# Antibody Fv design review: cytochrome b5 domain-containing protein 1

The target is the cytochrome b5 heme-binding domain of human cytochrome b5 domain-containing protein 1.

Target sequence: RRYFTPAEVAQHNRPEDLWVSYLGRVYDLTSLAQEYKGNLLLKPIVEVAGQDISHWFDPKTRDIRKH

Starting Fv, numbered sequentially along each chain: VH: EVQLVESGGGLVQPGGSLRLSCAASGFTISKSNMNWVRQAPGKGLEWVGEIPTKGSVETTHYAESVKGRFTISRDDSKNSLYLQMNSLKTEDTAVYYCAREGDALFLLLFGETDEAPWGQGTTVTVSS VL: DIVMTQTPLSLSVTPGQPASISCKSSQSLQLYPGVSGLNWVLQKPGQSPQRLIYEASNRASGVPDRFSGSGSGTDFTLKISRVEAEDVGVYYCMQTFDDPTFGQGTKLEIK

Structure prediction before any mutation:
């Protein structure tokens, strides 16, 4: 299993080249970001391009964490 | 109801090849991390390999014991997972399971189920 | 590879009594503060495996609340508060921090 450093993920921080990490996995969300049409949970994805988003959700309740 | 059904097991000679299939229902296979796990007779569980969700930058990867001999693929139009096994050895004799590891991000973004079903298994016997 | 060590490997329990199974990993399974890549799987006799616990302490859907998981880092525990006849089988811990690896299994029997 290949691992990416935070710096490697951060290189992909544009709407046309958009990666995020979540709980140790790395995702290419470029196509999703370009097809976004007002889905409230998808709006923040462009804003967090190149970042880890593990803090977004409470793993026990699956609800968006505060802040 | 989420479900996985394996097929394609059988008796094969050492050095032979076999292709296993895993049909998924109740969830989208391309939005899941899909795994093959095997269990030799009377033994515990051994991970074989994983094909990550279609949105992952990670690639399909395998246990060292099968690397270079086994290939995992999926067909999104049939919602099915495959295991191509080449250069089979007697130690590959096992029940082979496909198993879903739900993708936690895709659960939250797309409402995918977080269920982690295992199929019923298909038996592969490698023997002269 | 991350080595998963289970104890005991065999457990014989009187119905209605508690049971406890330990799982230790060769390295930390922490994915994020408060999140561990550790699962518990039960394989009942003649059946395929089924997930009981994910992320160390979350019960899977349909799993009775007599099953509980705990632990963090490298040390994890599965507890059954009152063992029933339907609980017989082999219990595996499985890490998903990296490529999955399994403990050796703990066979639970009713005596």

All structures and binding outcomes here are computed predictions, and none has been measured.

## 1. Heavy-chain E50W, V57L and L105E

The mutant carrying heavy-chain E50W, V57L and L105E is predicted to be affinity-reducing, so the starting Fv remains the working design. In CDR-H2, Trp50 still touches target Arg25 but cannot replace the glutamate's salt bridge, while Leu57 keeps most of valine's contacts. In CDR-H3, Glu105 leaves target Tyr27 and Ile53 for Phe57 and Arg62, and the binding pose moves. No single mutation can be blamed.

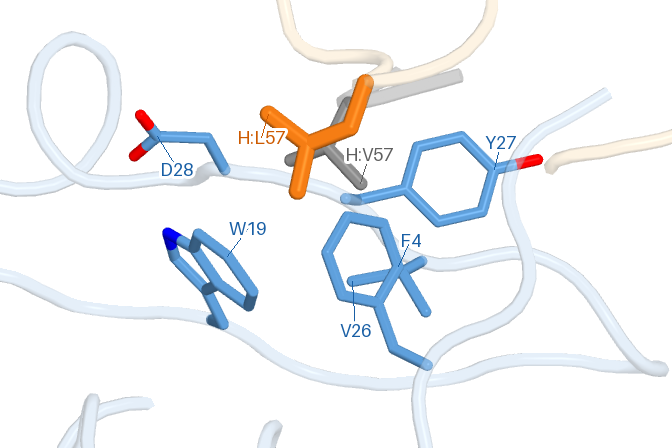
Heavy-chain V57L, with the old side chain gray and the new one orange, among target Phe4, Trp19, Val26, Tyr27 and Asp28 in blue. The close-ups each come from a single predicted structure, whose polar contacts are dashed; the text follows the consensus of the predictions, so the two can differ.

## 2. Heavy-chain S56L and light-chain Y32S

Set against the working design, the variant with heavy-chain S56L and light-chain Y32S shows superior predicted binding, and both mutations are carried forward. Heavy-chain Leu56 trades a hydrogen bond to the target Val26 backbone for packing against Arg25 and Tyr27. Light-chain Ser32 only grazes target Leu23 and Ser54, where tyrosine covered both as well as His55. The leucine's packing is the likelier benefit, though this candidate cannot separate the two.

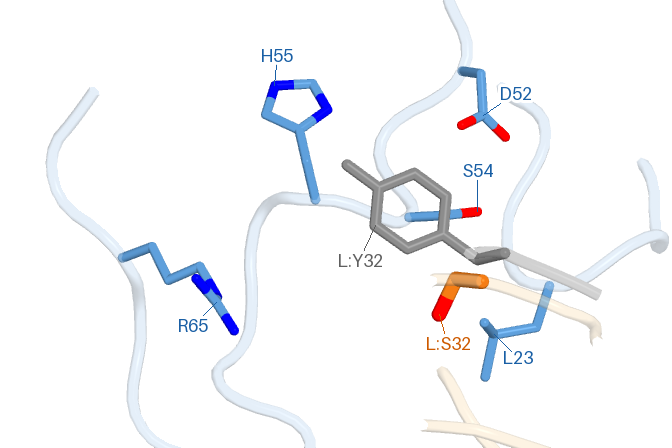
Light-chain Y32S beside target Leu23, Ser54 and His55.

## 3. Light-chain P33F

Here light-chain P33F keeps predicted binding steady and is not adopted. Pro33 in CDR-L1 only brushes target Pro59, whereas phenylalanine lies against Ser54 and His55. Losses elsewhere, including the contact between light-chain Leu31 and target Leu23, may cancel that gain.

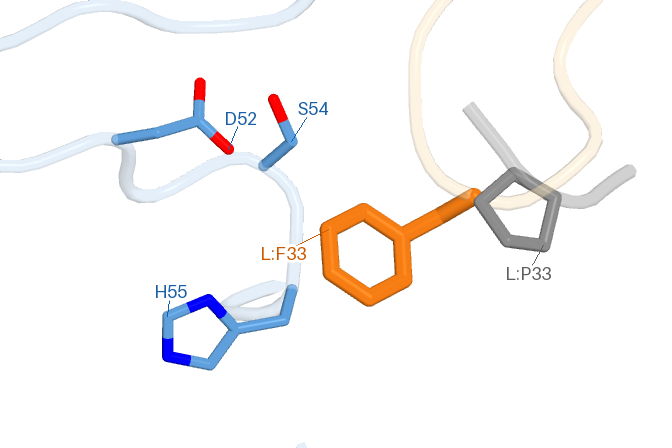
Light-chain P33F with target Asp52, Ser54 and His55.

## 4. Heavy-chain V57M

Versus the working design, heavy-chain V57M is predicted to bind worse, so valine stays. Methionine meets the same target residues, Phe4, Trp19, Val26, Tyr27 and Asp28, and keeps the backbone hydrogen bond to Val26. Its own contacts therefore do not explain the decline, although CDR-H3 loses some packing with target Tyr22, Tyr27 and Ile53.

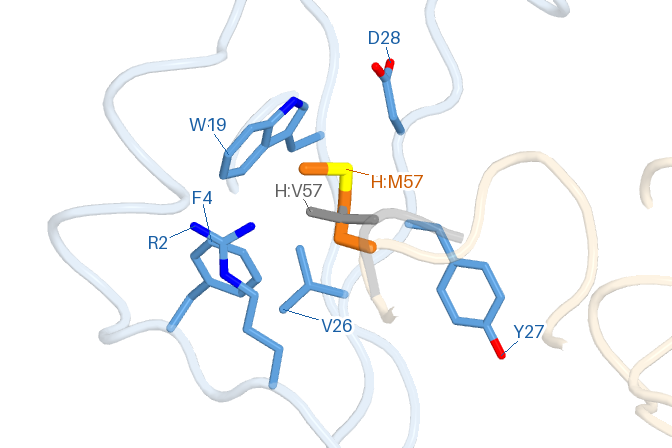
Heavy-chain V57M among target Phe4, Trp19, Val26, Tyr27 and Asp28.

## 5. Light-chain S32Y

Within the light chain, S32Y slightly increases predicted affinity and is carried forward. The restored ring covers target Leu23, Ser54 and His55, a surface that serine is probably too small to span. The working design now differs from the start only by heavy-chain S56L, which isolates that mutation as favorable in this background.

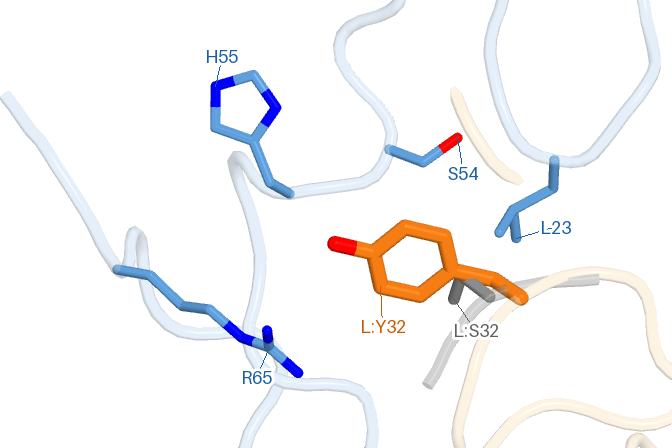
Light-chain S32Y beside target Leu23, Ser54, His55 and Arg65.

## 6. Heavy-chain N33Q, G55D and E58W

After heavy-chain N33Q, G55D and E58W, predicted affinity is far lower, and the candidate is dropped. Gln33 gains a hydrogen bond to target Arg25. Asp55 keeps the backbone bond to target Asp28 but places an acid near it. Trp58 forfeits salt bridges to target Arg2 and Arg25, and heavy-chain Glu50 switches from Arg25 to Arg2 as the Fv repositions. Disrupted charge pairing is a plausible cause, but the mutations are not tested separately.

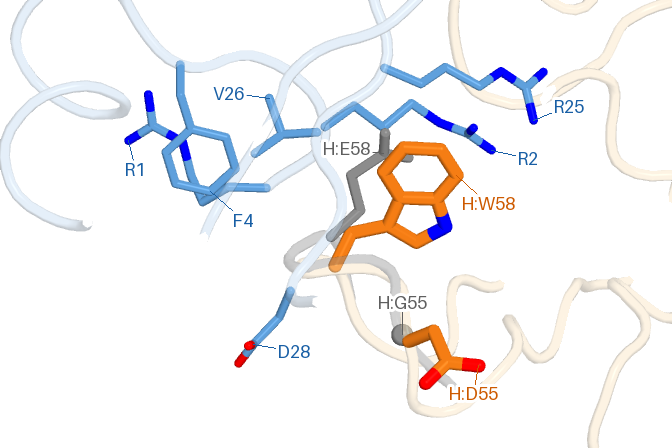
Heavy-chain E58W and G55D with target Arg1, Arg2, Arg25 and Asp28.

## 7. Heavy-chain F106M and L109Q

The heavy-chain F106M and L109Q mutant is classed as slightly affinity-reducing in the predictions and is not kept. Phe106 rests against target Tyr27, whereas methionine turns to Phe57 and Arg62. Gln109 loses leucine's faint contact with target Leu32. The Fv settles differently, and heavy-chain Asp103 also leaves target Tyr27 for Arg62. The new contacts seem not quite to repay those lost.

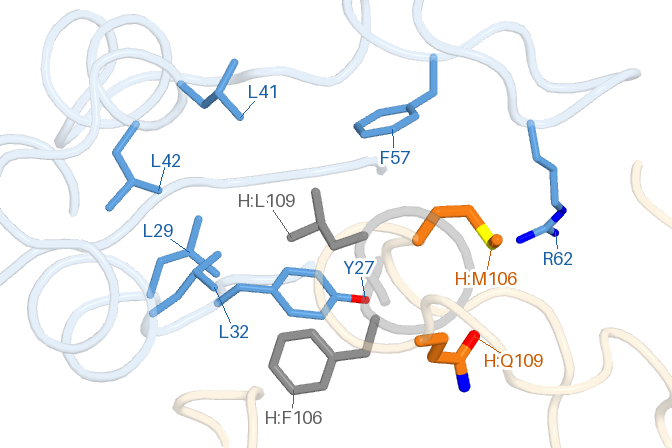
Heavy-chain F106M and L109Q with target Tyr27, Leu32, Phe57 and Arg62.

## 8. Light-chain Y32F

The light-chain Y32F variant is set against the working design, and its predicted binding is indistinguishable. Phenylalanine covers target Leu23, Ser54 and His55 just as tyrosine does, suggesting that the ring matters more than the hydroxyl. Tyrosine stays.

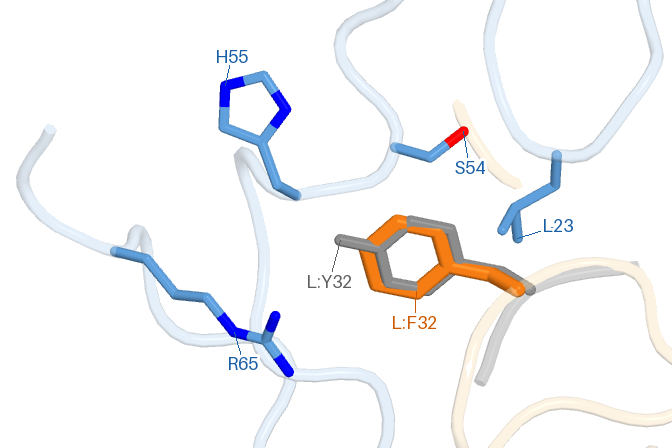
Light-chain Y32F beside target Leu23, Ser54, His55 and Arg65.

## 9. Heavy-chain L105Y, light-chain G34L and N58R

Here heavy-chain L105Y with light-chain G34L and N58R lowers predicted binding, and none is retained. Heavy-chain Tyr105 leaves the leucine's site among target Tyr22, Tyr27 and Ile53 for Phe57 and Arg62. Light-chain Leu34 and Arg58 both engage target Pro59, but the arginine also brings its positive charge close to target Arg62. Either the vacated hydrophobic site or the repulsion could contribute.

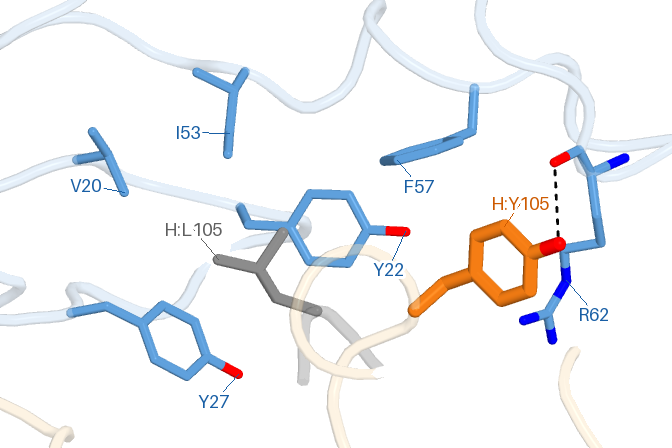
Heavy-chain L105Y among target Tyr22, Tyr27, Ile53, Phe57 and Arg62.

## 10. Heavy-chain L56S and G102P, light-chain G34D

Versus the working design, heavy-chain L56S and G102P with light-chain G34D is predicted to bind equally well, and is not adopted. Heavy-chain Ser56 gives up the packing against target Arg25 and Tyr27, and position 102 remains off the target. Light-chain Asp34, like glycine, only skims target Pro59. New contacts from heavy-chain Asn33 to target Arg25 and heavy-chain Glu58 to target Arg1 may compensate, so the value of Leu56 appears to depend on context.

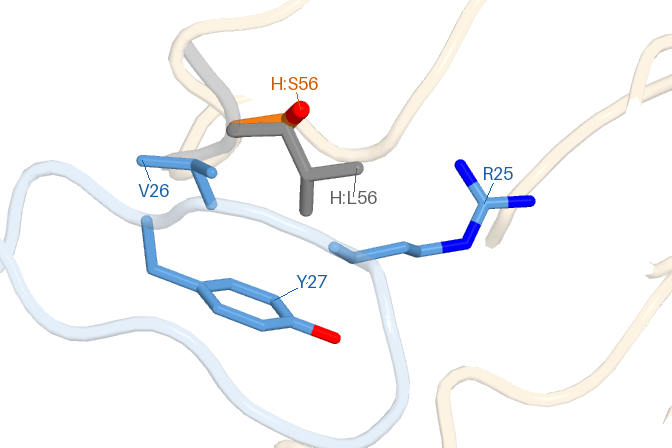
Heavy-chain L56S with target Arg25, Val26 and Tyr27.

## 11. Heavy-chain D103V

Within the heavy chain, D103V does not appreciably alter predicted affinity, and the working design stands. Aspartate lies against target Tyr27 and hydrogen-bonds to it, whereas valine contacts Arg62. Heavy-chain Leu105 now bonds to target Tyr27 through its backbone and reaches Leu29, which may make up the loss.

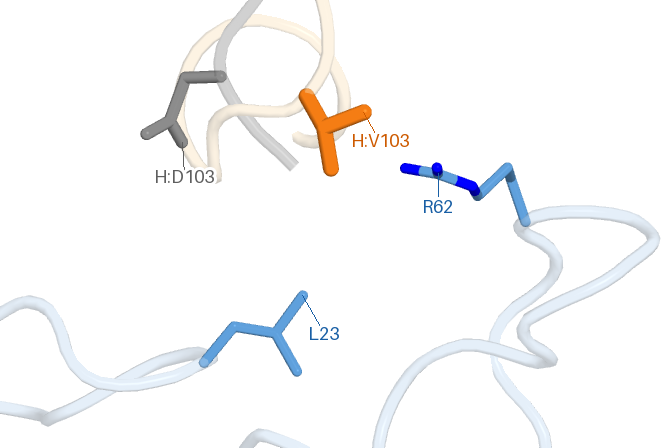
Heavy-chain D103V, with the old binder laid onto the new pose, near target Leu23 and Arg62.

## 12. Heavy-chain L56S, L107K and L108F

After heavy-chain L56S, L107K and L108F, computed affinity is lower, and the set is discarded. Ser56 exchanges packing for a hydrogen bond to the target Val26 backbone, and Lys107 hardly reaches the target. Phe108 keeps target Phe57 but swaps Tyr22 and Arg62 for Leu41 and Ile64. Heavy-chain Leu105 also loses target Tyr22, so poorer coverage of that ring is one possible cause.

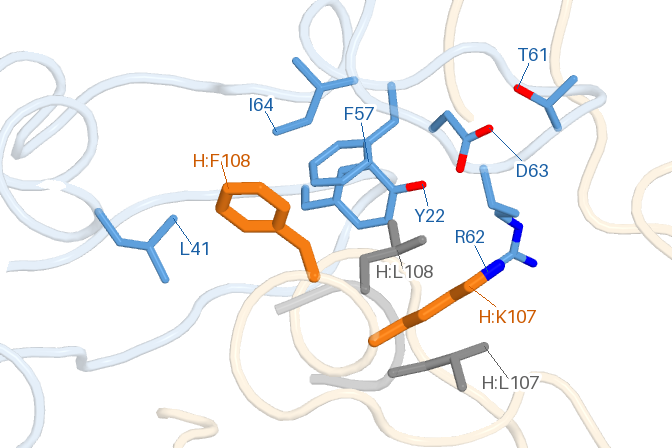
Heavy-chain L108F and L107K with target Tyr22, Leu41, Phe57, Arg62 and Ile64.

## 13. Light-chain V35Y

For the light-chain V35Y mutant, the predicted classification is affinity-reducing, and valine stays. Tyrosine retains target Leu23 and exchanges Pro59 for Phe57. Meanwhile heavy-chain Ala104 and Leu108 lose target Tyr22, and heavy-chain Leu105 loses target Ile53. The larger ring may crowd the surface that CDR-H3 uses.

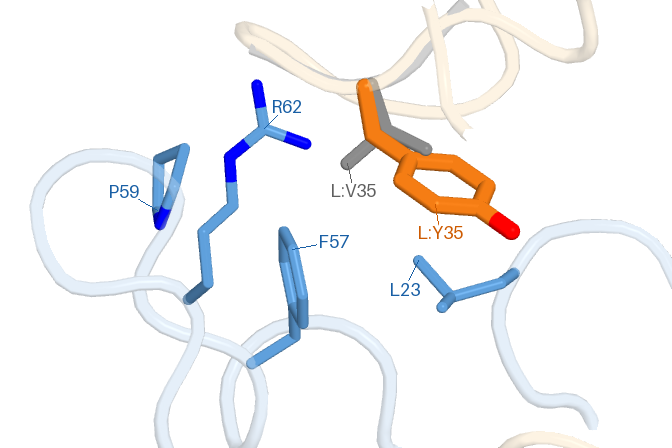
Light-chain V35Y among target Leu23, Phe57, Pro59 and Arg62.

## 14. Heavy-chain L107Y and light-chain L31I

Set against the working design, the variant with heavy-chain L107Y and light-chain L31I is indistinguishable in modelled binding and is not kept. Heavy-chain Tyr107 reaches target Arg62, where leucine has no lasting contact, and light-chain Ile31 sits more firmly on target Leu23. These gains may be offset by lost CDR-H3 contacts with target Tyr22 and by light-chain Tyr32 leaving target His55.

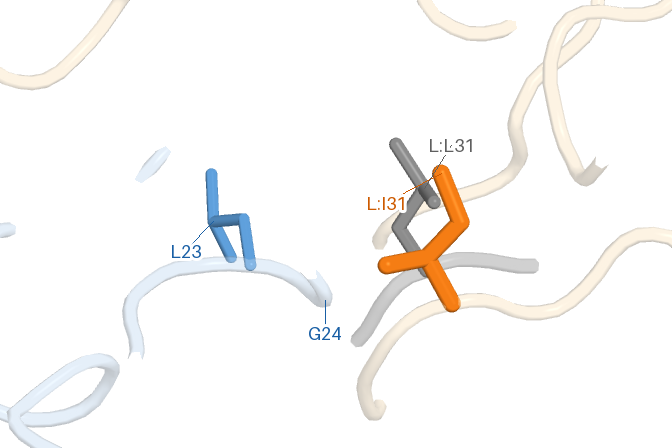
Light-chain L31I beside target Leu23 and Gly24.

## 15. Heavy-chain L105I

Here heavy-chain L105I lowers predicted binding, so leucine is retained. Isoleucine still meets target Tyr22 and Tyr27 but touches Phe57 in place of Ile53. The binding orientation changes, and heavy-chain Asp103 moves from target Tyr27 to Tyr22. Because the isomers have similar size and hydrophobicity, the site appears sensitive to shape, with branching next to the backbone fitting less well.

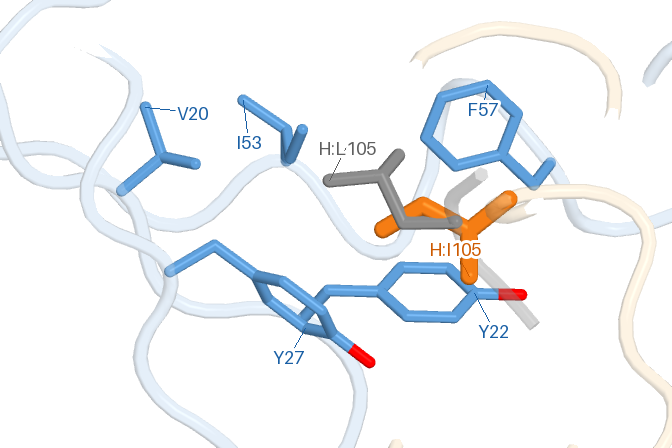
Heavy-chain L105I among target Val20, Tyr22, Tyr27, Ile53 and Phe57.

## 16. Heavy-chain E50W and F106I

Versus the working design, heavy-chain E50W with F106I is expected to bind worse and is dropped. Trp50 replaces a salt bridge to target Arg25 with uncharged contact. In the altered pose, heavy-chain Glu58 also loses its bridge to Arg25, pairing with target Arg1. Ile106 keeps little of phenylalanine's contact with target Tyr27. Both charge pairing and aromatic packing suffer, and their shares are unresolved.

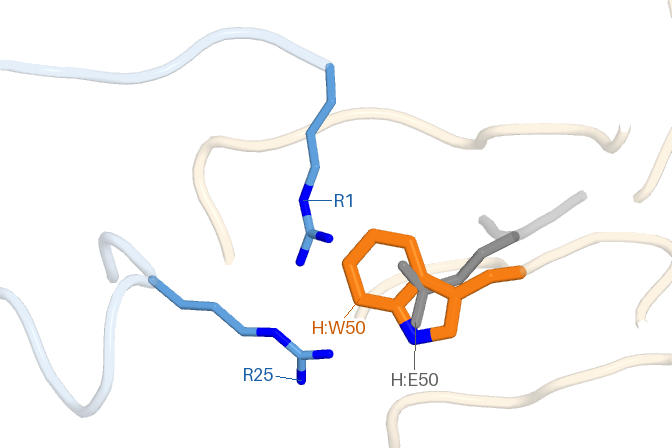
Heavy-chain E50W with target Arg1 and Arg25.

## 17. Heavy-chain A104P

Within the heavy chain, A104P leaves predicted affinity essentially unaltered and is not adopted. Proline rests on target Tyr22 as alanine does. The loop seems to tolerate a more constrained backbone here without profiting from it.

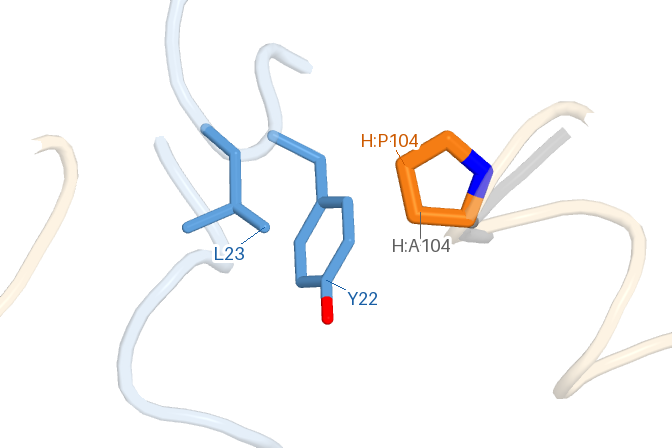
Heavy-chain A104P beside target Tyr22 and Leu23.

## 18. Light-chain L31W

After light-chain L31W, predicted affinity is about the same, and leucine stays. Tryptophan turns a marginal contact with target Leu23 into packing and a hydrogen bond to its backbone. Light-chain Tyr32 loses Leu23 at the same time, so one ring may simply be taking over from its neighbor.

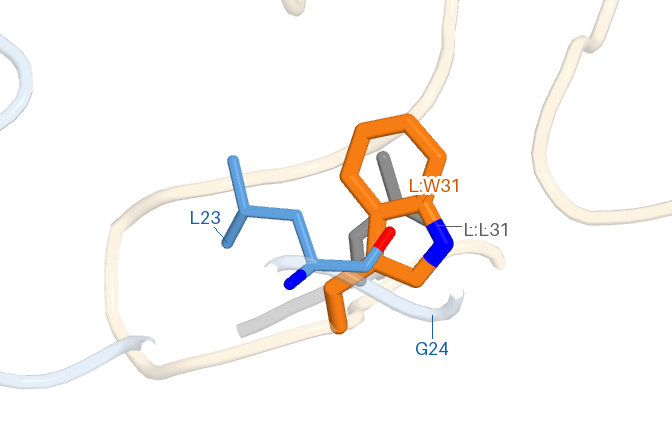
Light-chain L31W beside target Leu23 and Gly24.

## 19. Heavy-chain G102P, D103V and L107K

The mutant with heavy-chain G102P, D103V and L107K is predicted to be slightly affinity-enhancing and becomes the working design. Positions 102 and 107 hold no persistent target contact before or after. Val103 stays against target Tyr27 without aspartate's hydrogen bond, and the backbone of heavy-chain Leu105 bonds to that tyrosine instead. Leu105 also exchanges target Ile53 for Leu29, while heavy-chain Leu108 exchanges target Phe57 for Trp56.

D103V alone is neutral in candidate 11, and the other two mutations appear earlier only in mixed candidates. The small gain may come from a joint effect on loop shape, but the contacts do not establish this.

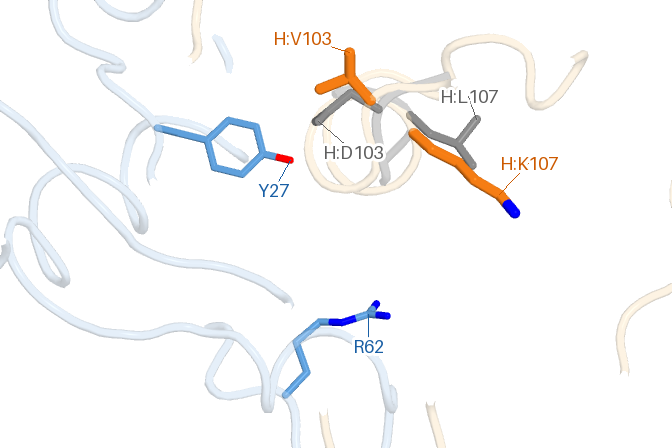
Heavy-chain D103V and L107K with target Tyr27 and Arg62.

## The resulting design

Candidate 19 is the best overall: VH: EVQLVESGGGLVQPGGSLRLSCAASGFTISKSNMNWVRQAPGKGLEWVGEIPTKGLVETTHYAESVKGRFTISRDDSKNSLYLQMNSLKTEDTAVYYCAREPVALFKLLFGETDEAPWGQGTTVTVSS VL: DIVMTQTPLSLSVTPGQPASISCKSSQSLQLYPGVSGLNWVLQKPGQSPQRLIYEASNRASGVPDRFSGSGSGTDFTLKISRVEAEDVGVYYCMQTFDDPTFGQGTKLEIK

It differs from the start by heavy-chain S56L, G102P, D103V and L107K, with the light chain back at its starting sequence. Its predicted binding is far better than that of the starting Fv, although confidence in the modelled interface is moderate.

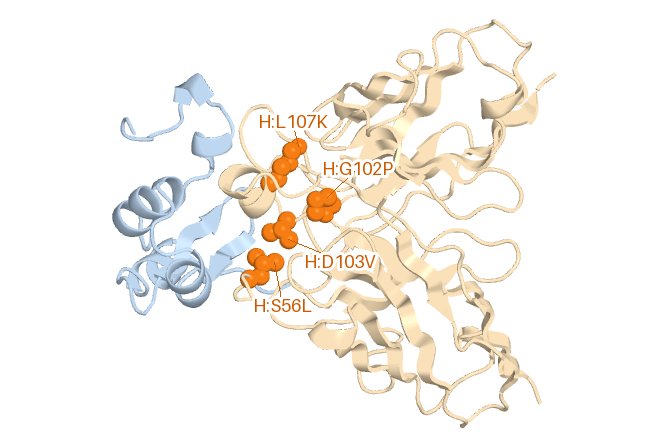
The whole final complex, with the target pale blue, the binder pale orange and the side chains that differ from the start as orange spheres.

## What this target wants from a binder

The predictions favor a CDR-H2 that runs along the target strand from Arg25 to Asp28, with backbone hydrogen bonds from heavy-chain Gly55 and Val57. Compact valine is preferred to methionine at 57, and leucine at 56 adds useful packing, though not in every background. Heavy-chain Glu50 and Glu58 supply negative charge for target Arg25, with Glu58 also reaching the N-terminal arginines. Every candidate that replaces either with tryptophan fares worse, always alongside other mutations.

In CDR-H3, the predictions favor hydrophobic coverage of target Tyr22 and Tyr27. Leucine at heavy-chain 105 has the clearest support, since even isoleucine falls short, while the case for Phe106 and Leu108 rests on combined mutations. Position 104 accepts alanine or proline, and Pro102, Val103 and Lys107 are best treated as a set.

On the light chain, the predictions favor an aromatic ring at 32 over target Leu23, Ser54 and His55, and valine rather than bulky tyrosine at 35. Light-chain Phe97, Asp98 and Asp99 hold the target's N-terminal end but remain untested. Larger rings at light-chain 31 and 33 add contacts without improving predicted binding. The changes to avoid are those that remove the CDR-H2 acids or draw heavy-chain 105 and 106 away from the target's two tyrosines toward its Phe57 and Arg62.